# Reading a nanobody interface with UPF0102 protein G4O08_08545

The target, UPF0102 protein G4O08_08545 from an Anaerolineae bacterium, poses a mixed chemical problem. Its site sets tryptophans and leucines among charged side chains and exposed loop backbone, so a binder must cover greasy surfaces without stranding polar groups.

Target sequence: MSRARRKMGMWGEKVAAAYLAERGYEILERNVRNAEGELDIVAKQGDWIVFVEVKARGSQEFGSPEEALTVSKQDRLRKTAWAYLEERECLDALWRIDVVAIEGTQAGGVDRLEHYEYAVGGGMNP

Starting nanobody: DVQLQESGGGLVQAGGSLRLSCAASGSLLSMNNVGWWRQAPGKEREFVARIVSGKTAILADSVKGRFTISIDSAENTLALQMNRLKPEDTAVYYCFAQSMFFYWGQGTQVTVSS

This is the structural model for those sequences.
């Protein structure tokens, strides 16, 4: 991963975490890894454990950060989240996977931020 | 793949009762969570009630003592009995079921008039 792309990802995660905290989410962990994959942000909102995938893109890049996750990526996120819950004996908890999509740069700030609840396995097809 | 379909919504006067039902195509007893959430216009989704691992009922504080949740294993349906309804209970009510995958239905409208 290039140094520039790593910096963009780190900036995006900081922005997303601040956004969530401002809206009353408790940030539990960041950049969690397990045998199934990685989780960008793990947060709590009331009785919900919320896994947040952060997608950040510079304002001058083609496309948008909220482009749909591939089926393969969605499956890996679900498996990673499930493994996280199992390790902490939290399979009985309510949980979901959200996406926070950010357009902007570290120098220029946030141009746009969208929060998509239930982005994996929900919100797209009730 | 589990499909869920709600029924039983409608218009009722404050103080009245409604019973919501949710038919499921897969075993509700095998799910880690089965329950109800609701959403009023312009508000965030709100947890209402759930049954954990087919055994333990958990209800939101706002509905404790007024609502009851149950599974009919023979019919494979989830029910929400709503008593002493208040105008603030007005919302679309969604049945959900969750294990590794999350499923929900189309929702049923409940309107409580004063």
């Amino acid at each position: 991963m290039s140094r520039a792309r790593r910096k963009m990802g780190m900036w995006g995660e900081k922005v997303a975490a601040a956004y969530l905290a401002e809206r009353g989410y408790e940030i539990l962990e960041r950049n969690v890894r397990n045998a199934e994959g990685e989780l960008d942000i793990v947060a709590k909102q009331g009785d919900w454990i919320v896994f947040v995938e952060v997608k950040a893109r510079g304002s001058q890049e083609f496309g948008s950060p909220e482009e749909a996750l591939t089926v393969s990526k969605q499956d890996r996120l679900r498996k990673t989240a499930w493994a996280y819950l199992e390790e902490r004996e939290c399979l009985d908890a309510l949980w979901r996977i959200d996406v926070v999509a950010i357009e902007g740069t570290q120098a220029g700030g946030v141009d746009r931020l969208e929060h998509y609840e239930y982005a994996v396995g929900g919100g797209m097809n009730p | 793949d589990v499909q869920l379909q709600e029924s039983g919504g409608g218009l009722v006067q404050a103080g009245g009762s409604l019973r919501l039902s949710c038919a499921a195509s897969g075993s509700l007893l095998s799910m880690n969570n089965v329950g109800w959430w609701r959403q009023a216009p312009g508000k965030e989704r709100e947890f209402v009630a759930r049954i954990v691992s087919g055994k333990t009922a958990i209800l939101a504080d706002s509905v404790k003592g007024r609502f009851t949740i149950s599974i009919d294993s023979a019919e494979n349906t989830l029910a929400l009995q709503m008593n002493r309804l208040k105008p603030e209970d007005t919302a679309v009510y969604y049945c959900f079921a969750q294990s590794m995958f999350f499923y929900w239905g189309q929702g049923t409208q409940v309107t409580v008039s004063s």

Structures and outcomes are computed rather than measured, with each effect reflecting a model's assessment of the interface. Numbering is sequential along each chain, not an antibody scheme. Every replacement is in the binder, and each mutant is compared with the parent sequence, the best design so far.

## Mutant 1

What follows when N33R in CDR1 accompanies F96K and F101N in CDR3?

Prediction: The mutant ranks far lower, with no reliable binding arrangement. In the parent, N33 hydrogen bonds to the backbone of target D92 and A93, while F96 and F101 rest against target L94 and R78. All three contacts are disturbed together, so the blame cannot be assigned.

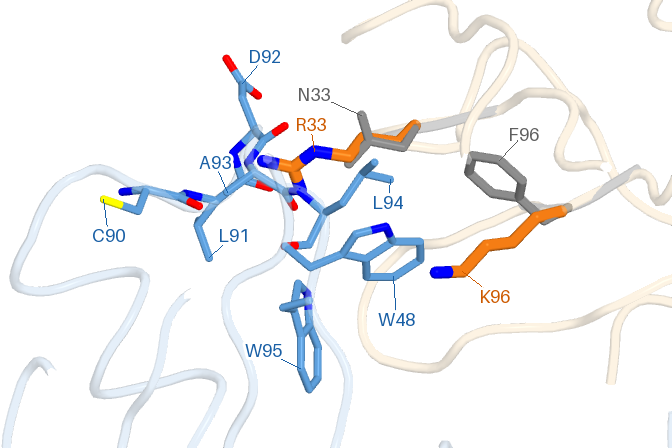
N33R and F96K, overlaid on the parent's pose near target W48 and D92–W95, with old side chains gray, new ones orange and target residues blue. Throughout, dashed lines are the polar contacts of just the one model drawn; a bond that most other predictions lack is treated as absent in the text.

## Mutant 2

How does the combination of N32P, N33K and F96L fare?

Prediction: Predicted affinity falls steeply, and the model cannot settle on a complex. Binder N32 only grazes target W82, L91 and D92, but proline restricts the backbone beside N33, whose own amide is also removed. The smaller leucine at 96 may contribute too.

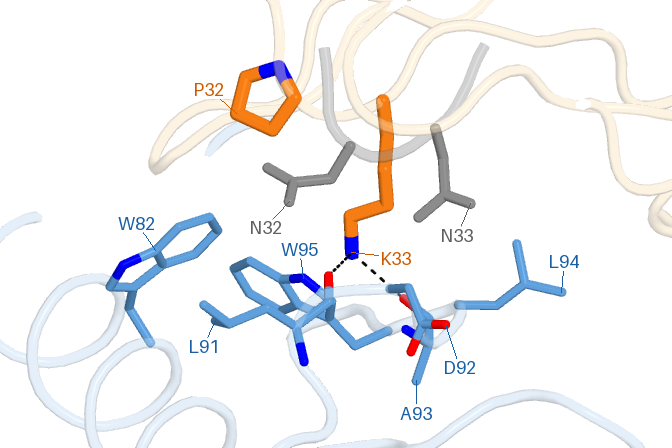
N33K and N32P near target W82 and L91–W95.

## Mutant 3

What is the effect of S99N in CDR3?

Prediction: It is predicted to be neutral, and the parent stays. Asparagine, like serine, only brushes target W82 and W95. A like-charge pairing of binder E44 with target E117 disappears without evident benefit.

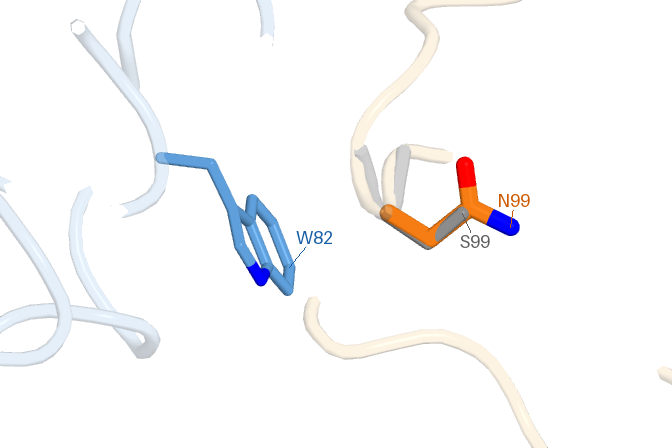
S99N beside target W82.

## Mutant 4

What happens with the hydrophobic replacement S99I?

Prediction: This is expected to be a much weaker binder, with uncertain placement. Target W82 and W95 lie near the original serine, but nearby rings do not guarantee room for a greasy side chain. Isoleucine branches next to the backbone and may distort CDR3.

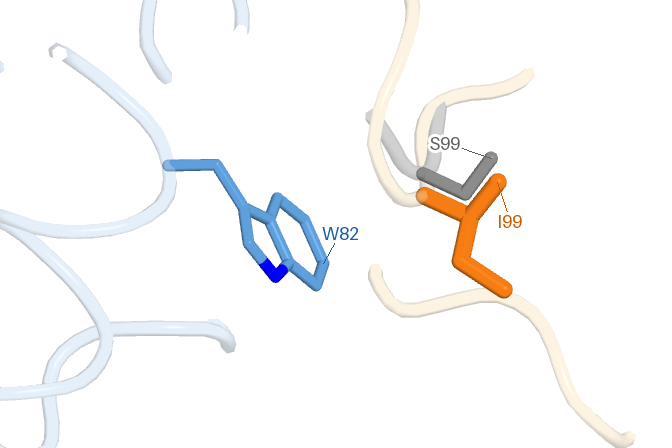
S99I beside target W82.

## Mutant 5

How does S99V, one carbon smaller, compare with the parent?

Prediction: It also ranks far lower and lacks a dependable pose. Valine shares isoleucine's beta branch, whereas the similarly sized asparagine is tolerated. Branching or lost polarity therefore seems a likelier cause than size alone.

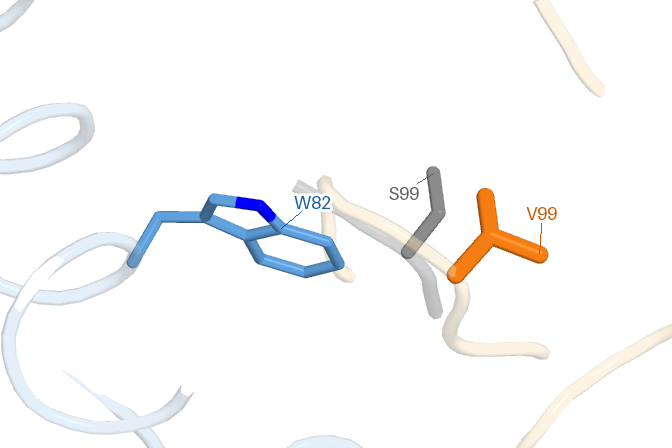
S99V beside target W82.

## Mutant 6

What does F101P do in CDR3?

Prediction: It is predicted to be harmful. The parent's phenylalanine lies against target R78, whereas proline makes no lasting contact. An aromatic face suits arginine's flat, charged end, and that pairing is probably missed.

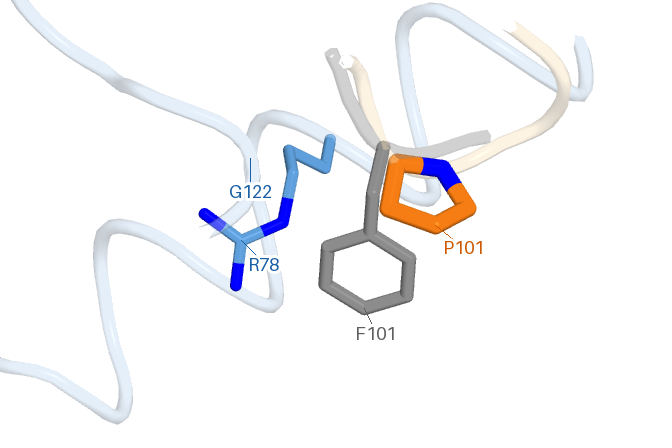
F101P near target R78 and G122.

## Mutant 7

What comes of adding a charge to CDR1 with N32D?

Prediction: Predicted affinity falls. Aspartate sits against target L91, where asparagine has only glancing contact with W82, L91 and D92. Its negative charge plausibly suits neither the leucine nor the acidic D92.

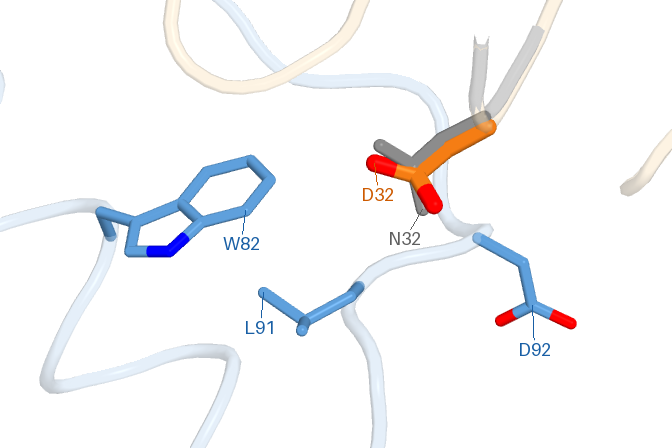
N32D near target W82, L91 and D92.

## Mutant 8

How does the conservative CDR2 replacement V52L fare?

Prediction: The mutant ranks lower. Both valine and leucine lean on target D92, so the contacts do not explain the loss. The longer side chain may simply fit less well.

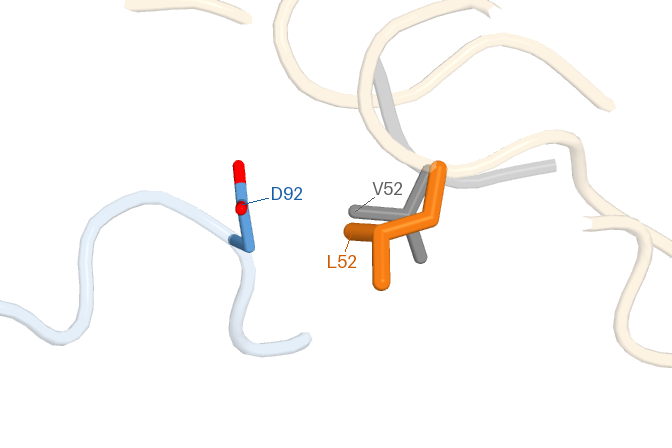
V52L beside target D92.

## Mutant 9

What results from N33F on its own?

Prediction: It is predicted to be strongly deleterious, leaving no trustworthy complex. Phenylalanine cannot reproduce the asparagine's hydrogen bonds to the backbone of target D92 and A93, and its ring may crowd that loop.

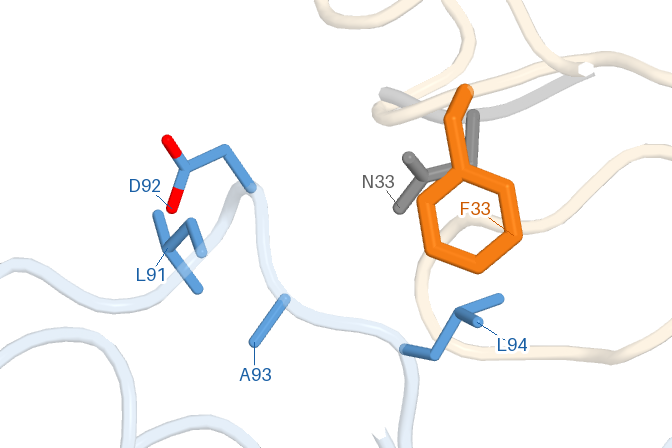
N33F near target L91–L94.

## Mutant 10

What about a polar replacement there, N33E?

Prediction: Predicted affinity again drops sharply, and the pose is unresolved. Glutamate is longer than asparagine, lacks its hydrogen bond donor and would bring negative charge toward target D92. Polarity alone appears insufficient.

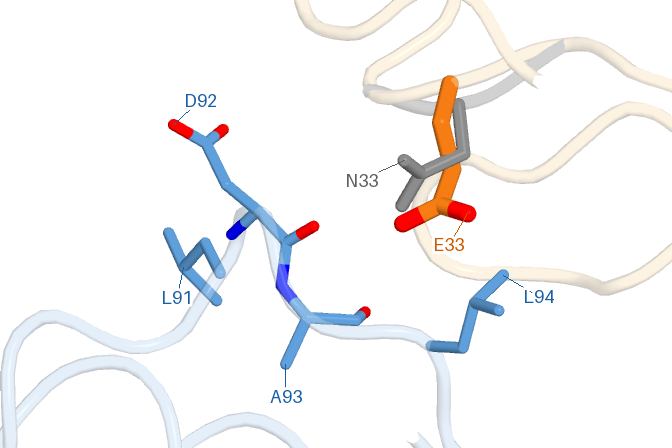
N33E, overlaid on the parent's pose near target L91–L94.

## Mutant 11

What is the effect of M100Y in CDR3?

Prediction: It is predicted to be beneficial, and this mutant becomes the parent sequence. Methionine contacts target W82, while tyrosine reaches R78 and K79 as well. Its broad ring probably suits a helical surface formed by tryptophan and the long stems of basic residues.

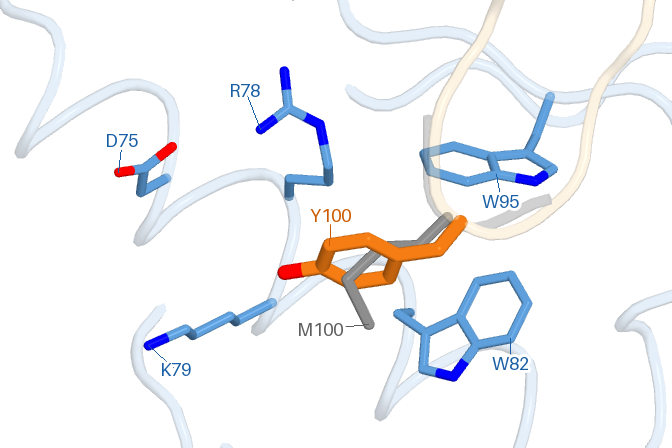
M100Y among target D75, R78, K79, W82 and W95.

## Mutant 12

How does the acidic replacement F101E perform?

Prediction: The mutant is expected to be a far weaker binder. A salt bridge with target R78 might seem possible, but glutamate only skims the arginine that phenylalanine covers. As with proline, losing the aromatic face is the likely cost.

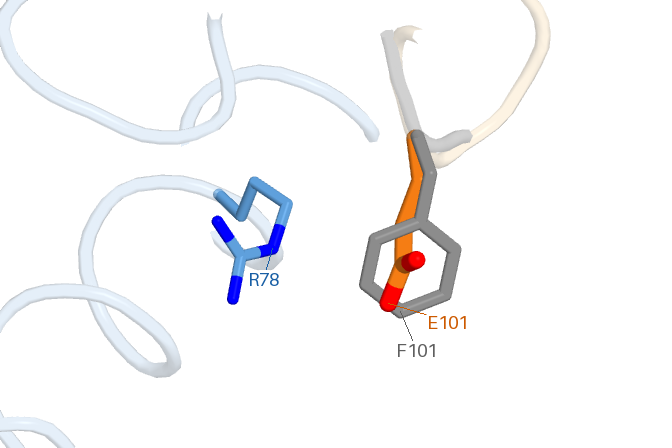
F101E beside target R78.

## Mutant 13

What follows from A57T in CDR2 together with S99G and Y103N in CDR3?

Prediction: Predicted affinity rises, and all three are carried forward. Position 57 stays out of steady contact, and G99 remains at the fringe of target W82 and W95. N103 meets target P126, whereas the tyrosine has no stable partner.

The binder also gains backbone hydrogen bonds, from L4 to target N125 and from W104 to target G123 and N125, while its E44 no longer sits near target E117. Better engagement of the target's tail may explain the gain, but no single replacement can be credited.

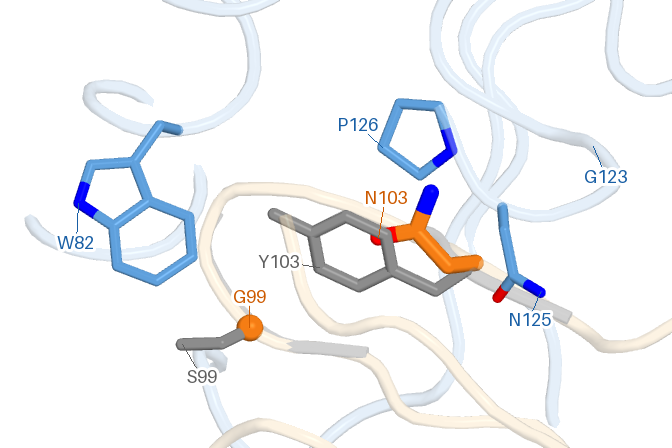
Y103N and S99G with target W82, G123, N125 and P126.

## Mutant 14

What does R50F do in CDR2?

Prediction: It ranks far lower, with no convincing docked arrangement. Binder R50 hydrogen bonds to the backbone of target D92 and lies along L94. A rigid ring offers hydrophobic surface but presumably cannot replace that flexible reach and polar tip.

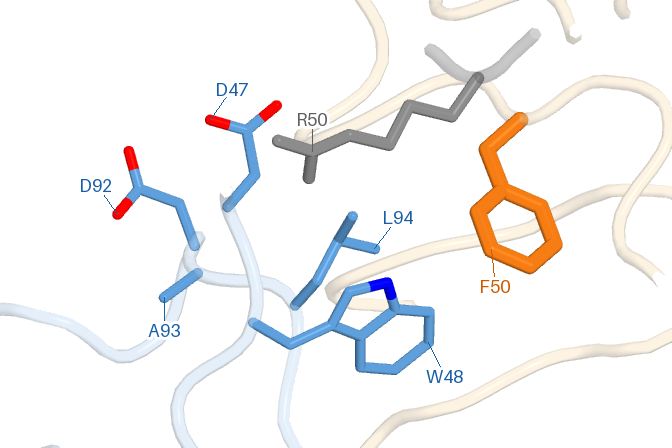
R50F near target W48 and D92–L94.

## Mutant 15

What happens when F102S shortens a CDR3 side chain?

Prediction: It is predicted to be helpful and joins the parent sequence. Phenylalanine contacts target W48 and Y118, while serine merely brushes G121.

The neighbors rearrange: binder F96 and W104 now meet target W48, F96 leaves target L94, and binder W37 shifts from target Y118 to L94. The hydrogen bond from binder L4 to target N125 is lost. Removing one ring apparently lets the others fit better.

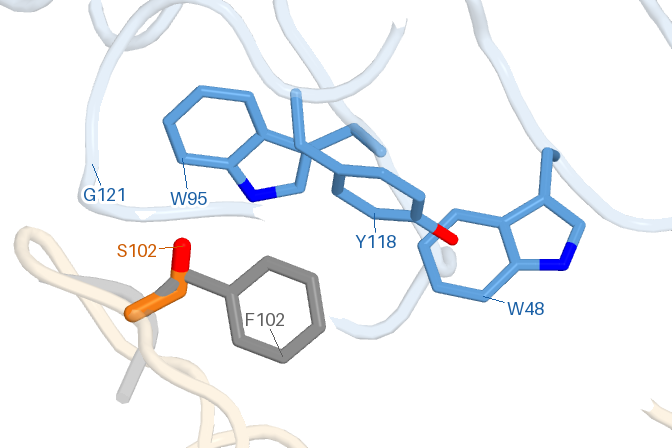
F102S near target W48, W95, Y118 and G121.

## Mutant 16

How do S53G, G99R and S102D fare together?

Prediction: Predicted affinity falls a long way. Glycine removes the CDR2 hydrogen bond from S53 to target D92, and R99 still only grazes target W82 and W95. D102 contacts target Y118, and binder F96 returns to target L94. The lost bond is a plausible cause, although either new charge could matter.

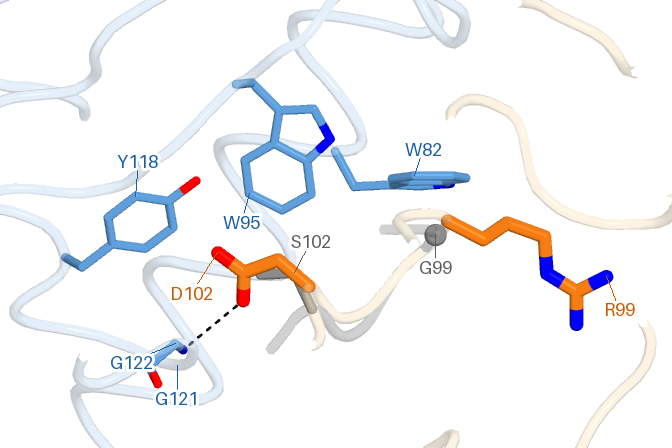
S102D and G99R near target W82, W95, Y118 and G121.

## Mutant 17

What is the result of F96R, F101H and S102I, all in CDR3?

Prediction: The combination is predicted to be very harmful, and the binder adopts a different pose. R96 hydrogen bonds to the backbone of target G121, replacing phenylalanine's contact with W48. H101 loses target R78, which I102 touches instead. The new contacts apparently fail to compensate, though the individual effects are inseparable.

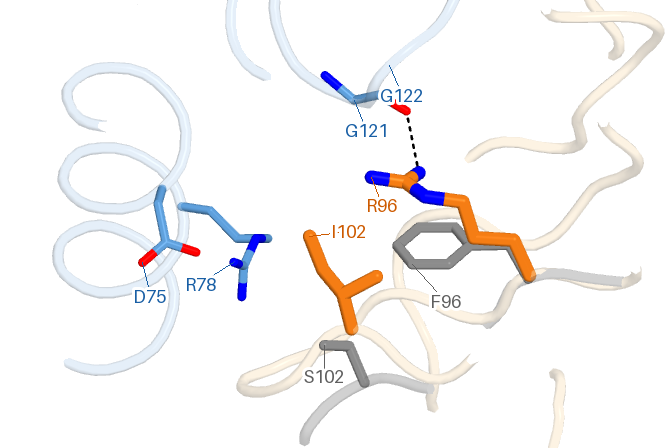
F96R and S102I near target R78 and G121, with the old binder overlaid on the new pose.

## Mutant 18

How does N33Y, an aromatic replacement with a hydroxyl, perform?

Prediction: It is expected to be a much weaker binder. Tyrosine keeps contact with target L94 but loses the backbone hydrogen bonds to D92 and A93. Binder N32 also loses its bond to D92, and R50 leaves L94. New contacts from binder F96 to L94 and Q98 to the A93 backbone do not make up the deficit. Every replacement tried at 33 is consistent with a need for the compact amide.

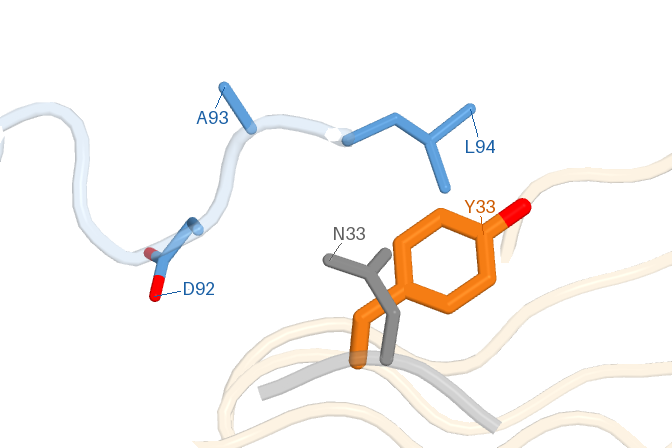
N33Y beside target D92, A93 and L94.

## Mutant 19

What comes of Q98T in CDR3?

Prediction: The mutant ranks far lower, and its placement is unreliable. Glutamine both lies against target W95 and hydrogen bonds to its backbone. Threonine is probably too short to do the same.

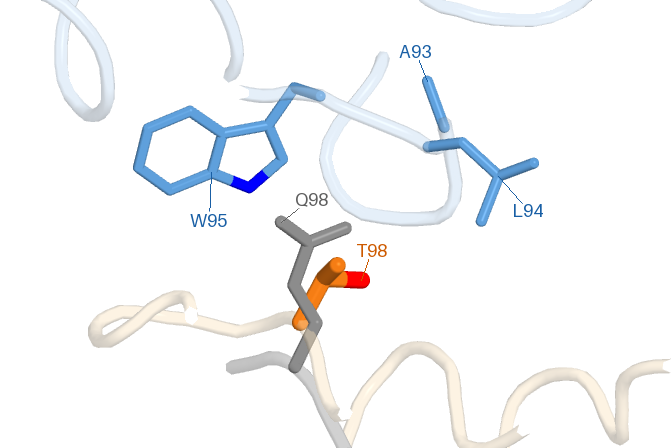
Q98T near target A93, L94 and W95.

## The resulting design

The best design is mutant 15, carrying A57T, S99G, M100Y, F102S and Y103N. It ranks far higher than the starting nanobody, and its interface is predicted with confidence.

Final sequence: DVQLQESGGGLVQAGGSLRLSCAASGSLLSMNNVGWWRQAPGKEREFVARIVSGKTTILADSVKGRFTISIDSAENTLALQMNRLKPEDTAVYYCFAQGYFSNWGQGTQVTVSS

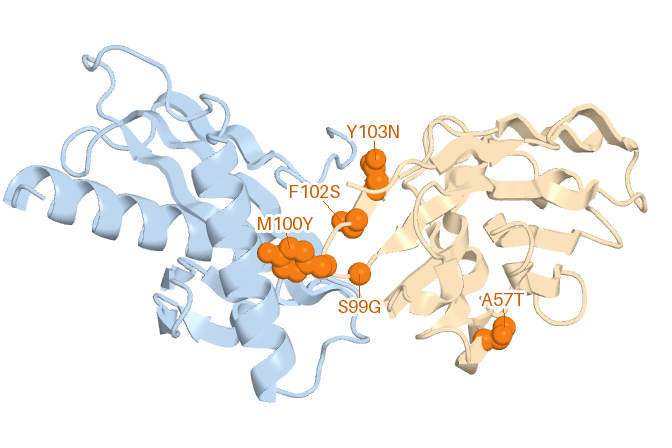
The final complex, with the target pale blue, the binder pale orange and side chains that differ from the start as orange spheres.

## What this target wants

The predictions favor precise polar partners for the target's L91–W95 stretch. Binder N33 and Q98 supply amides for its backbone, while N32 and S53 hydrogen bond to D92. Compact V52 rests against D92, and R50 lies along L94.

On the target's helix, they favor aromatic rings: Y100 across R78, K79 and W82, and F101 against R78. Serine at 102 appears to leave room for binder W37, F96 and W104 around target W48. Glycine, serine and asparagine are all accommodated at 99.

The predictions argue against acidic residues at 32, 33 and 101, aromatic rings at 33 and 50, and proline at 101. They also disfavor leucine at 52, threonine at 98, and valine or isoleucine at 99.